A lone tryptophan sits on a helix in this binding site, with a glutamate next door and arginines scattered around it. The site belongs to the plasmid maintenance system killer protein, and the binder facing it is a minibinder of 70 residues.

The target sequence is: MIRSFRDRRTALVWEGRQSRRLPPDIQSTALRELRMIAAAARLEDLRVPPNNRLEQLHGDRAGQHSIRINQQWRICFGWSEGGADDVEIVD

The binder starts as: MKRKIEVKETEGVFMVLVDGYLVAFVFPSEDESDWRIFARKSNGNPEITAESLTEEEKRRIREAIREALQ

The two are predicted to dock like this:
Amino acid sequence: MIRSFRDRRTALVWEGRQSRRLPPDIQSTALRELRMIAAAARLEDLRVPPNNRLEQLHGDRAGQHSIRINQQWRICFGWSEGGADDVEIVD
Amino acid sequence: MKRKIEVKETEGVFMVLVDGYLVAFVFPSEDESDWRIFARKSNGNPEITAESLTEEEKRRIREAIREALQ
């Protein structure tokens, strides 16, 4: 489940709205990836499909994870107790 | 002493600020029971969160959004 969002543009995409702060051609893929995060019961569920490229992040994002939208864009999020926090679409 | 509550609307989404910290996004609709509310946890002050809102503060937020929608 998704418990929180980091920014307005990610919340807009989740609600099925276009954000002017994001390329239009990624927004349907971004919504599909957000729906996978929302449906995941465990973090490891996001390793499928493998193109998600589930990664643990380090440095300024230590404690976060990411999955890919494409080669340029990804979704970063914290994970605990079956849910995602501060979900954020980033480039 | 009461915390300052502000709501700011952009593109039909309300940002809720408590003492200047963004804590939530509100997507209003015609029926207030159907408003969609999403927390923001990382806002720079871990003591000021959507979860820390009192029932009085929630009423003030709803009223501020209702006034803005008129």
């Amino acid at each position: 489940m998704i418990r929180s969002f980091r920014d307005r543009r990610t919340a807009l995409v989740w609600e099925g709205r276009q954000s002017r702060r994001l390329p239009p051609d990624i927004q349907s893929t971004a919504l599909r990836e957000l729906r996978m995060i929302a449906a995941a019961a465990r973090l490891e569920d996001l390793r499928v499909p493998p193109n998600n490229r589930l990664e643990q992040l380090h440095g300024d994002r230590a404690g976060q994870h990411s999955i890919r939208i494409n080669q340029q864009w990804r979704i970063c999020f914290g994970w605990s107790e079956g849910g995602a926090d501060d979900v954020e679409i980033v480039d | 002493m009461k915390r300052k509550i502000e709501v700011k609307e952009t593109e039909g989404v309300f940002m809720v600020l408590v003492d200047g910290y963004l804590v939530a996004f509100v997507f209003p609709s015609e029926d207030e029971s159907d408003w969609r509310i999403f927390a923001r946890k990382s806002n720079g002050n871990p003591e000021i969160t959507a979860e820390s809102l009192t029932e009085e503060e929630k009423r003030r937020i709803r009223e501020a959004i209702r006034e803005a929608l008129q």

All the structures and binding outcomes here come from computation, and none has been measured. Each mutant is compared with the parent sequence, meaning the best design up to that point.

The first mutant has isoleucine in place of Phe25, on the binder's third strand. The starting design cannot be placed reliably on the target, so the phenylalanine has no known partners. The mutant is predicted to bind worse. Its placement is also uncertain, leaving no contacts to explain the drop.

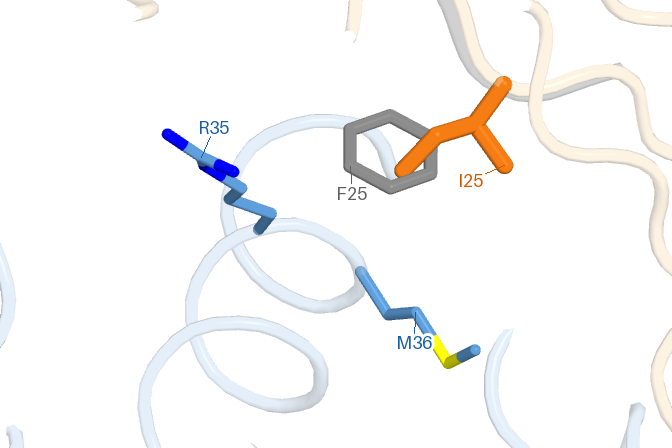
Isoleucine (new, orange) in place of Phe25 (old, gray) near target Arg35 and Met36 (blue), with the old binder laid onto the new pose. Only one of the repeated predictions is pictured each time, with dashes for its possible hydrogen bonds; the description keeps to bonds found in a majority of the models.

Next comes tyrosine in place of Phe38, on the fourth strand, again with no dependable contacts beforehand. Predicted binding is greatly improved. The binder now settles into a defined position, where Tyr38 lies against target Phe5, Trp14 and Glu15 and hydrogen bonds to Trp14 and Glu15. Tyrosine adds only a hydroxyl, which probably fixes the ring's position by giving it polar partners. This mutant becomes the parent sequence.

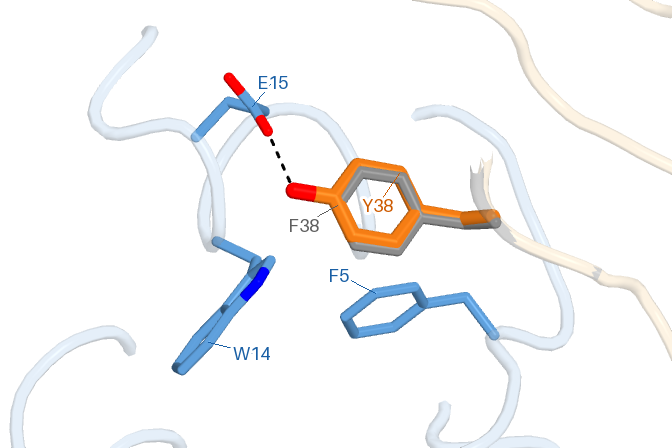
Tyrosine in place of Phe38, with target Phe5, Trp14 and Glu15.

A double mutant puts aspartate in place of Thr10 and tryptophan in place of Phe25. Thr10, on the first strand, touches target Arg8, while Phe25 rests along target Phe5, Arg6, Asp7 and Arg8. The pair ranks far worse. Asp10 stays against Arg8 and adds a backbone hydrogen bond, but Trp25 loses Arg6, and binder Glu11 and Val13 shed contacts too. The larger ring may shift the interface, though either mutation could be responsible.

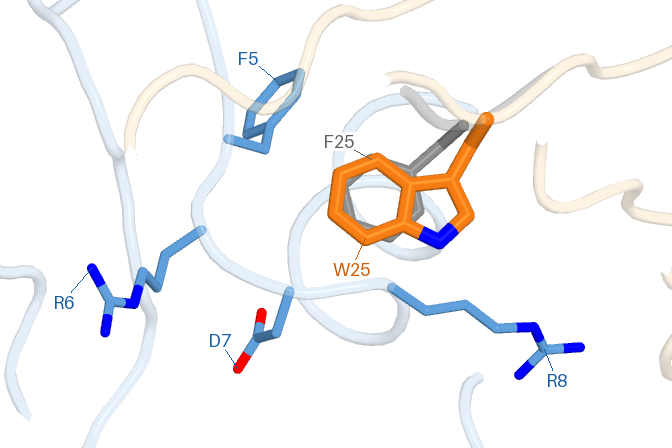
Tryptophan in place of Phe25, beside target Phe5, Arg6, Asp7 and Arg8.

On the second strand, aspartate goes in place of Met15, which only grazes target Arg8. This mutant is predicted to bind better. Asp15 forms a salt bridge with Arg8, while binder Glu11 gives up its own bridge to that arginine and its packing against target Arg20, and Phe25 slips off target Phe5. A well-placed negative charge apparently outweighs those losses, and Asp15 is carried forward.

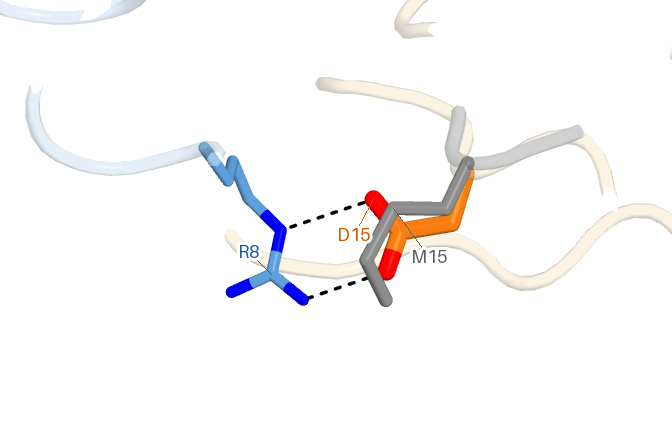
Aspartate in place of Met15, with target Arg8.

Binder Phe27, on the third strand, nestles against target Ala11, Leu12, Glu15 and Arg17. With glutamine in its place, predicted binding is sharply reduced. The binder no longer has a trustworthy position on the target. A flexible, polar amide is probably a poor cover for a patch made of alanine, leucine and the carbon stems of charged side chains.

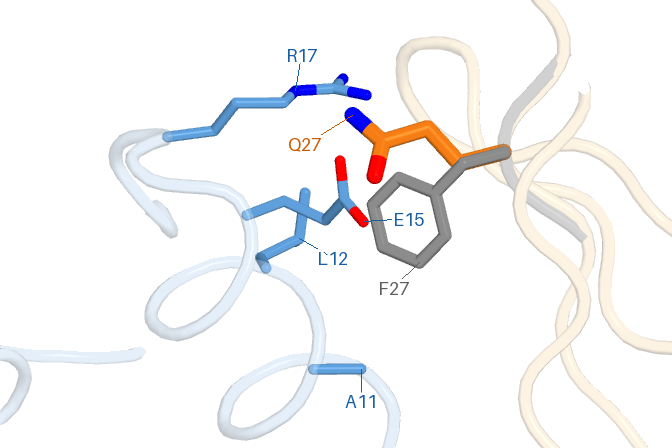
Glutamine in place of Phe27, laid onto the earlier pose, with target Ala11, Leu12, Glu15 and Arg17.

Glutamate is then tried in place of Tyr38, whose ring contacts target Phe5, Trp14 and Glu15, with a hydrogen bond to Glu15. The result is far inferior by the score, and the arrangement of the complex becomes uncertain. The likely trouble is that the mutation removes an aromatic surface while bringing a negative charge toward the target's own glutamate.

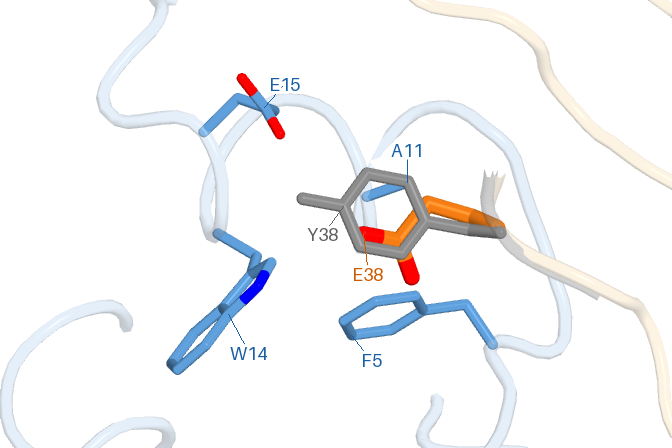
Glutamate in place of Tyr38, laid onto the earlier pose, with target Phe5, Ala11, Trp14 and Glu15.

In the loop after the first strand, tyrosines go in place of both Glu11 and Gly12. Glu11 touches target Leu12, has a backbone hydrogen bond with Arg17 and bonds to the backbone of Arg20, while Gly12 just brushes Arg17. This mutant is predicted to bind much worse. Tyr11 keeps only the Arg17 bond, Tyr12 gains nothing, and binder Val13 leaves target Leu12. The rings seem to add bulk without finding a surface to cover.

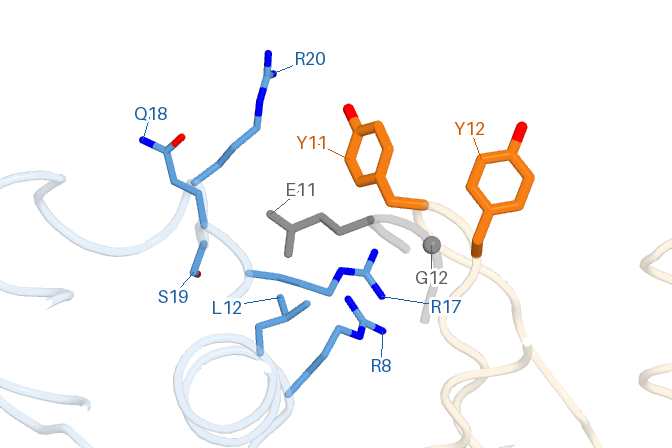
Tyrosines in place of Glu11 and Gly12, with target Arg8, Leu12 and Arg17 through Arg20.

Another mutant has isoleucine in place of Phe27, the ring that meets target Ala11, Leu12, Glu15 and Arg17. It ranks worse. Ile27 holds on to Ala11 and Glu15 but misses Leu12 and Arg17, although binder Glu11 picks up a hydrogen bond to target Ser19. The penalty is milder than with glutamine, suggesting that hydrophobic character does part of the job here and the ring's reach does the rest.

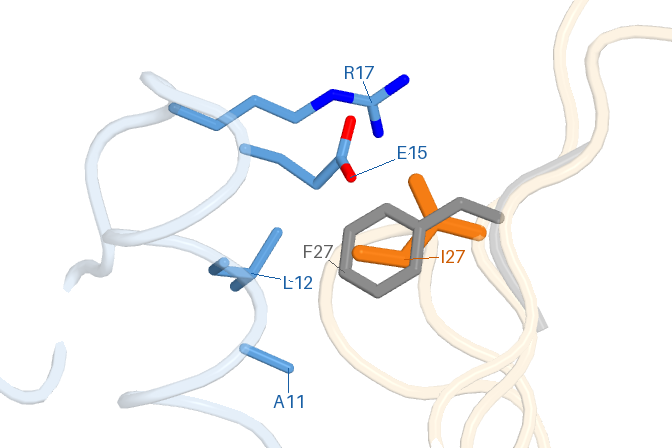
Isoleucine in place of Phe27, with target Ala11, Leu12, Glu15 and Arg17.

The loop beyond the fourth strand receives leucine in place of Lys41 and glutamine in place of Ser42. Lys41 makes a salt bridge with target Asp85, Ser42 hydrogen bonds to Asp86, and backbone bonds tie the pair to Arg6 and Asp86. The change is predicted to weaken binding. The backbone bonds and packing against Asp85 survive, but the salt bridge and the serine's side-chain bond disappear. Either loss could account for the decline.

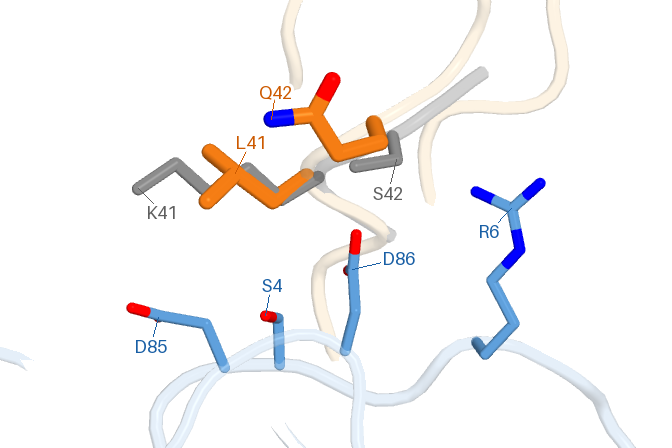
Leucine and glutamine in place of Lys41 and Ser42, with target Ser4, Arg6, Asp85 and Asp86.

Tyrosine in place of Glu11 now appears alone, replacing the residue that engages target Leu12, Arg17 and Arg20. Predicted binding is greatly reduced. Tyr11 makes only glancing contact with Arg17 and Arg20, and binder Val13 again parts from Leu12. This mutation is therefore costly even with Gly12 intact, probably because the ring cannot reproduce glutamate's hydrogen bonding to the target loop.

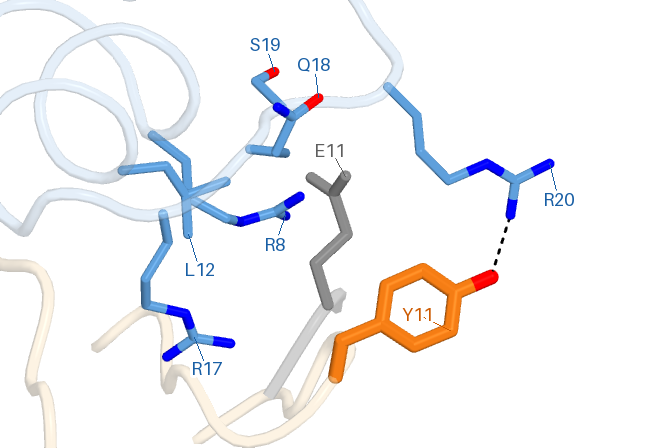
Tyrosine in place of Glu11, with target Arg8, Leu12 and Arg17 through Arg20.

Methionine in place of Val13 arrives together with glutamine in place of Arg36. Binder Val13, on the second strand, sits against target Arg8 and Leu12, and Arg36, on the fourth, forms a salt bridge with target Glu15. The mutant ranks far worse and has no dependable binding geometry. Crowding by the longer methionine and loss of the charge pair are both plausible causes, but they cannot be separated here.

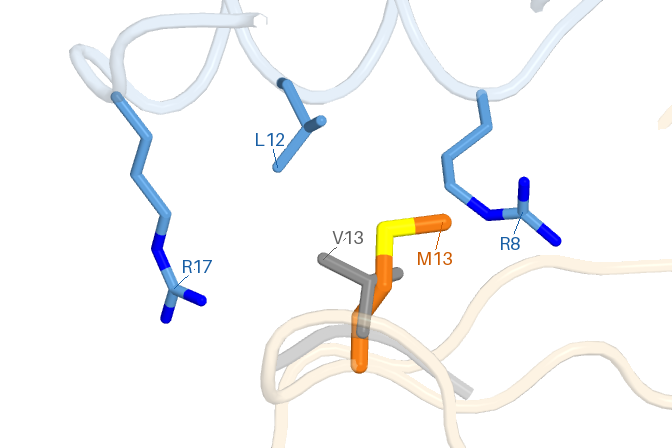
Methionine in place of binder Val13, with target Arg8, Leu12 and Arg17.

The next pairing is tryptophan in place of Gly12 and glutamine in place of Ala39. Gly12 scarcely reaches target Arg17, and Ala39, on the fourth strand, bonds backbone to backbone with target Phe5. Together the mutations are predicted to weaken binding severely. Both positions keep those contacts, but binder Glu11 loses its bond to the backbone of target Arg20. The loop may need glycine's flexibility, though the contacts do not fully explain so large a drop.

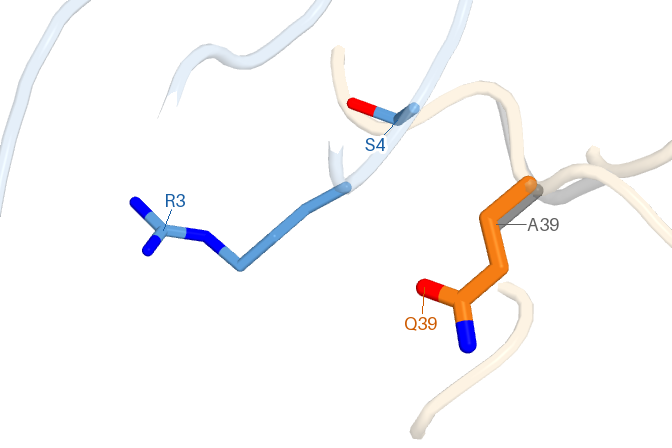
Glutamine in place of Ala39, with target Arg3 and Ser4.

Binder Arg40, a loop residue, lies against target Arg6 and hydrogen bonds to its backbone, bringing like charges close together. Isoleucine in place of Arg40 is far inferior by the score. Ile40 only skims target Phe5 and Arg6, and across the interface binder Glu11 and Val13 lose contacts. The arginine's bonding and packing appear to be worth more than any relief from repulsion.

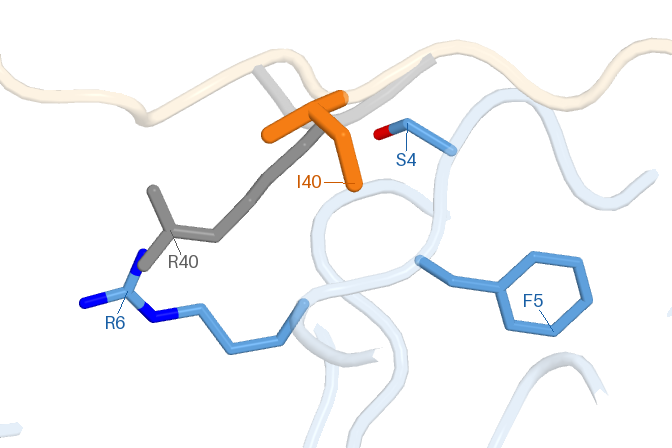
Isoleucine in place of Arg40, with target Ser4, Phe5 and Arg6.

Tryptophan goes in place of Glu11, the partner of target Leu12, Arg17 and Arg20. This mutant is predicted to bind far worse. The binder adopts a different pose, with Trp11 against target Val13, Gly16, Arg17, Gln18, Gln27, Ser28 and Leu31. The big ring probably does not fit the original arrangement, and a long list of new neighbors is no guarantee of a better interface.

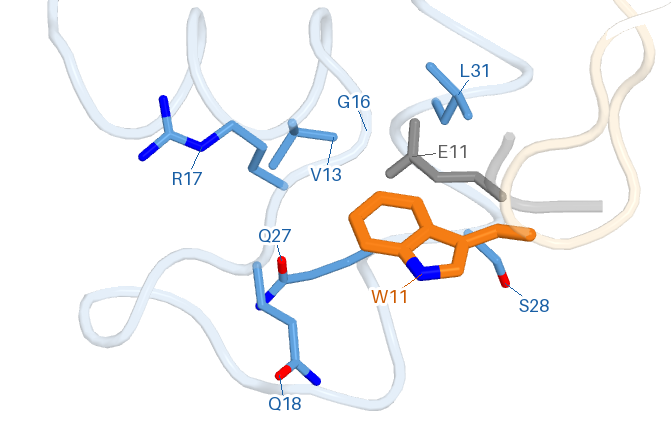
Tryptophan in place of Glu11, with the old binder laid onto the new pose, among target Val13, Gly16, Arg17, Gln18, Gln27, Ser28 and Leu31.

Glutamates then go in place of both Thr10, which touches target Arg8, and Asp15, which forms a salt bridge with it. Predicted binding is improved. Both interactions persist, and Glu10 adds a salt bridge to target Arg20. Binder Glu11 also regains its bridge to Arg8, and both touches and hydrogen bonds to target Ser19. Extra charge and longer reach probably suit these arginines, although neither mutation can be credited alone. Both join the parent sequence.

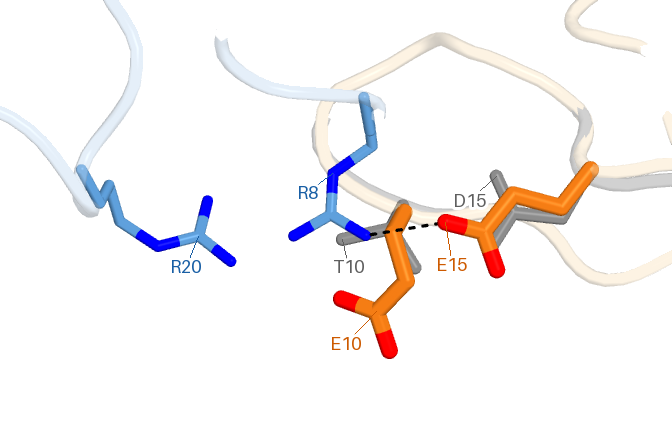
Glutamates in place of Thr10 and Asp15, with target Arg8 and Arg20.

In this parent sequence, Glu11 pairs with target Arg8 and Arg20, touches Leu12, and hydrogen bonds to Ser19 and the Arg20 backbone. Arginine in place of Glu11 ranks far worse. Arg11 is left lying against Arg20, positive beside positive, and binder Val13 loses Leu12. Repulsion likely contributes, but since neutral tyrosine and tryptophan also fare badly, the common cause seems to be loss of the glutamate's fit and polar bonds.

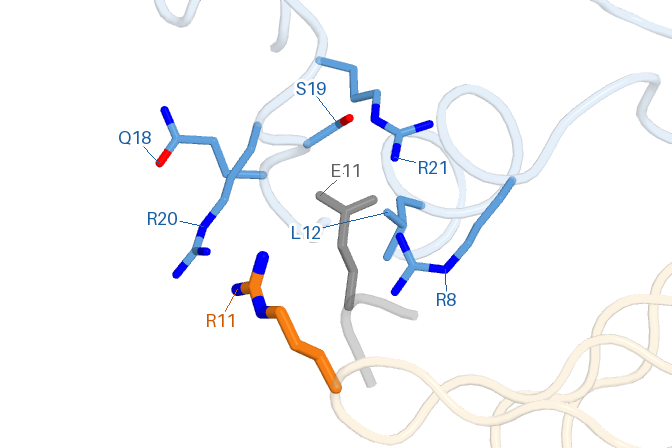
Arginine in place of Glu11, with target Arg8, Leu12 and Gln18 through Arg21.

Threonine in place of Phe27 is combined with serine in place of Arg36. The phenylalanine covers target Ala11, Leu12, Glu15 and Arg17, and the arginine pairs with that same Glu15. Predicted binding is steeply reduced, and the binder cannot be positioned with any certainty. The short side chains probably leave the target helix uncovered. That fits the other Phe27 mutants, but leaves the share due to Arg36 unknown.

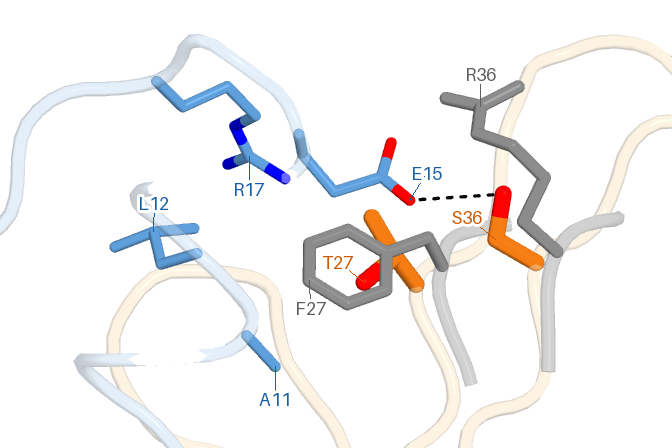
Threonine and serine in place of Phe27 and Arg36, with target Ala11, Leu12, Glu15 and Arg17.

The best design overall is: MKRKIEVKEEEGVFEVLVDGYLVAFVFPSEDESDWRIYARKSNGNPEITAESLTEEEKRRIREAIREALQ

It carries glutamate in place of Thr10, glutamate in place of Met15 and tyrosine in place of Phe38. It is predicted to bind far better than the starting design, through a confidently modelled interface.

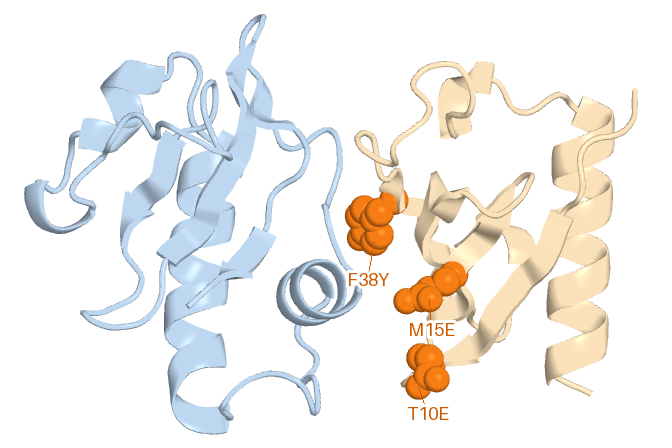
The whole final complex, with the target pale blue, the binder pale orange and the side chains that differ from the start as orange spheres.

Against this target, the predictions favor a binder with aromatic side chains in the middle of its contact surface. Position 38 does best with tyrosine, offering a ring to target Phe5 and Trp14 and a hydroxyl to target Glu15. Position 27 prefers phenylalanine, which spans the helix at Ala11 and Leu12 and reaches Arg17. Phenylalanine is also the best-supported choice at position 25, along the target stretch from Phe5 to Arg8.

On one flank, the predictions favor glutamates at binder positions 10, 11 and 15, facing target Arg8 and Arg20, with compact Gly12 and Val13 between them. Elsewhere they favor keeping Arg40 against target Arg6. Arg36 opposite target Glu15, Ala39 along the backbone of Phe5, and Lys41 and Ser42 at Asp85 and Asp86 also look worth retaining, though the evidence for these comes only from double mutants.

The changes to avoid, by these predictions, are a bulky or positive residue at position 11, a smaller or polar one at 27, an acid at 38, and hydrophobic replacements that strip side-chain bonds from the loop beginning at Arg40.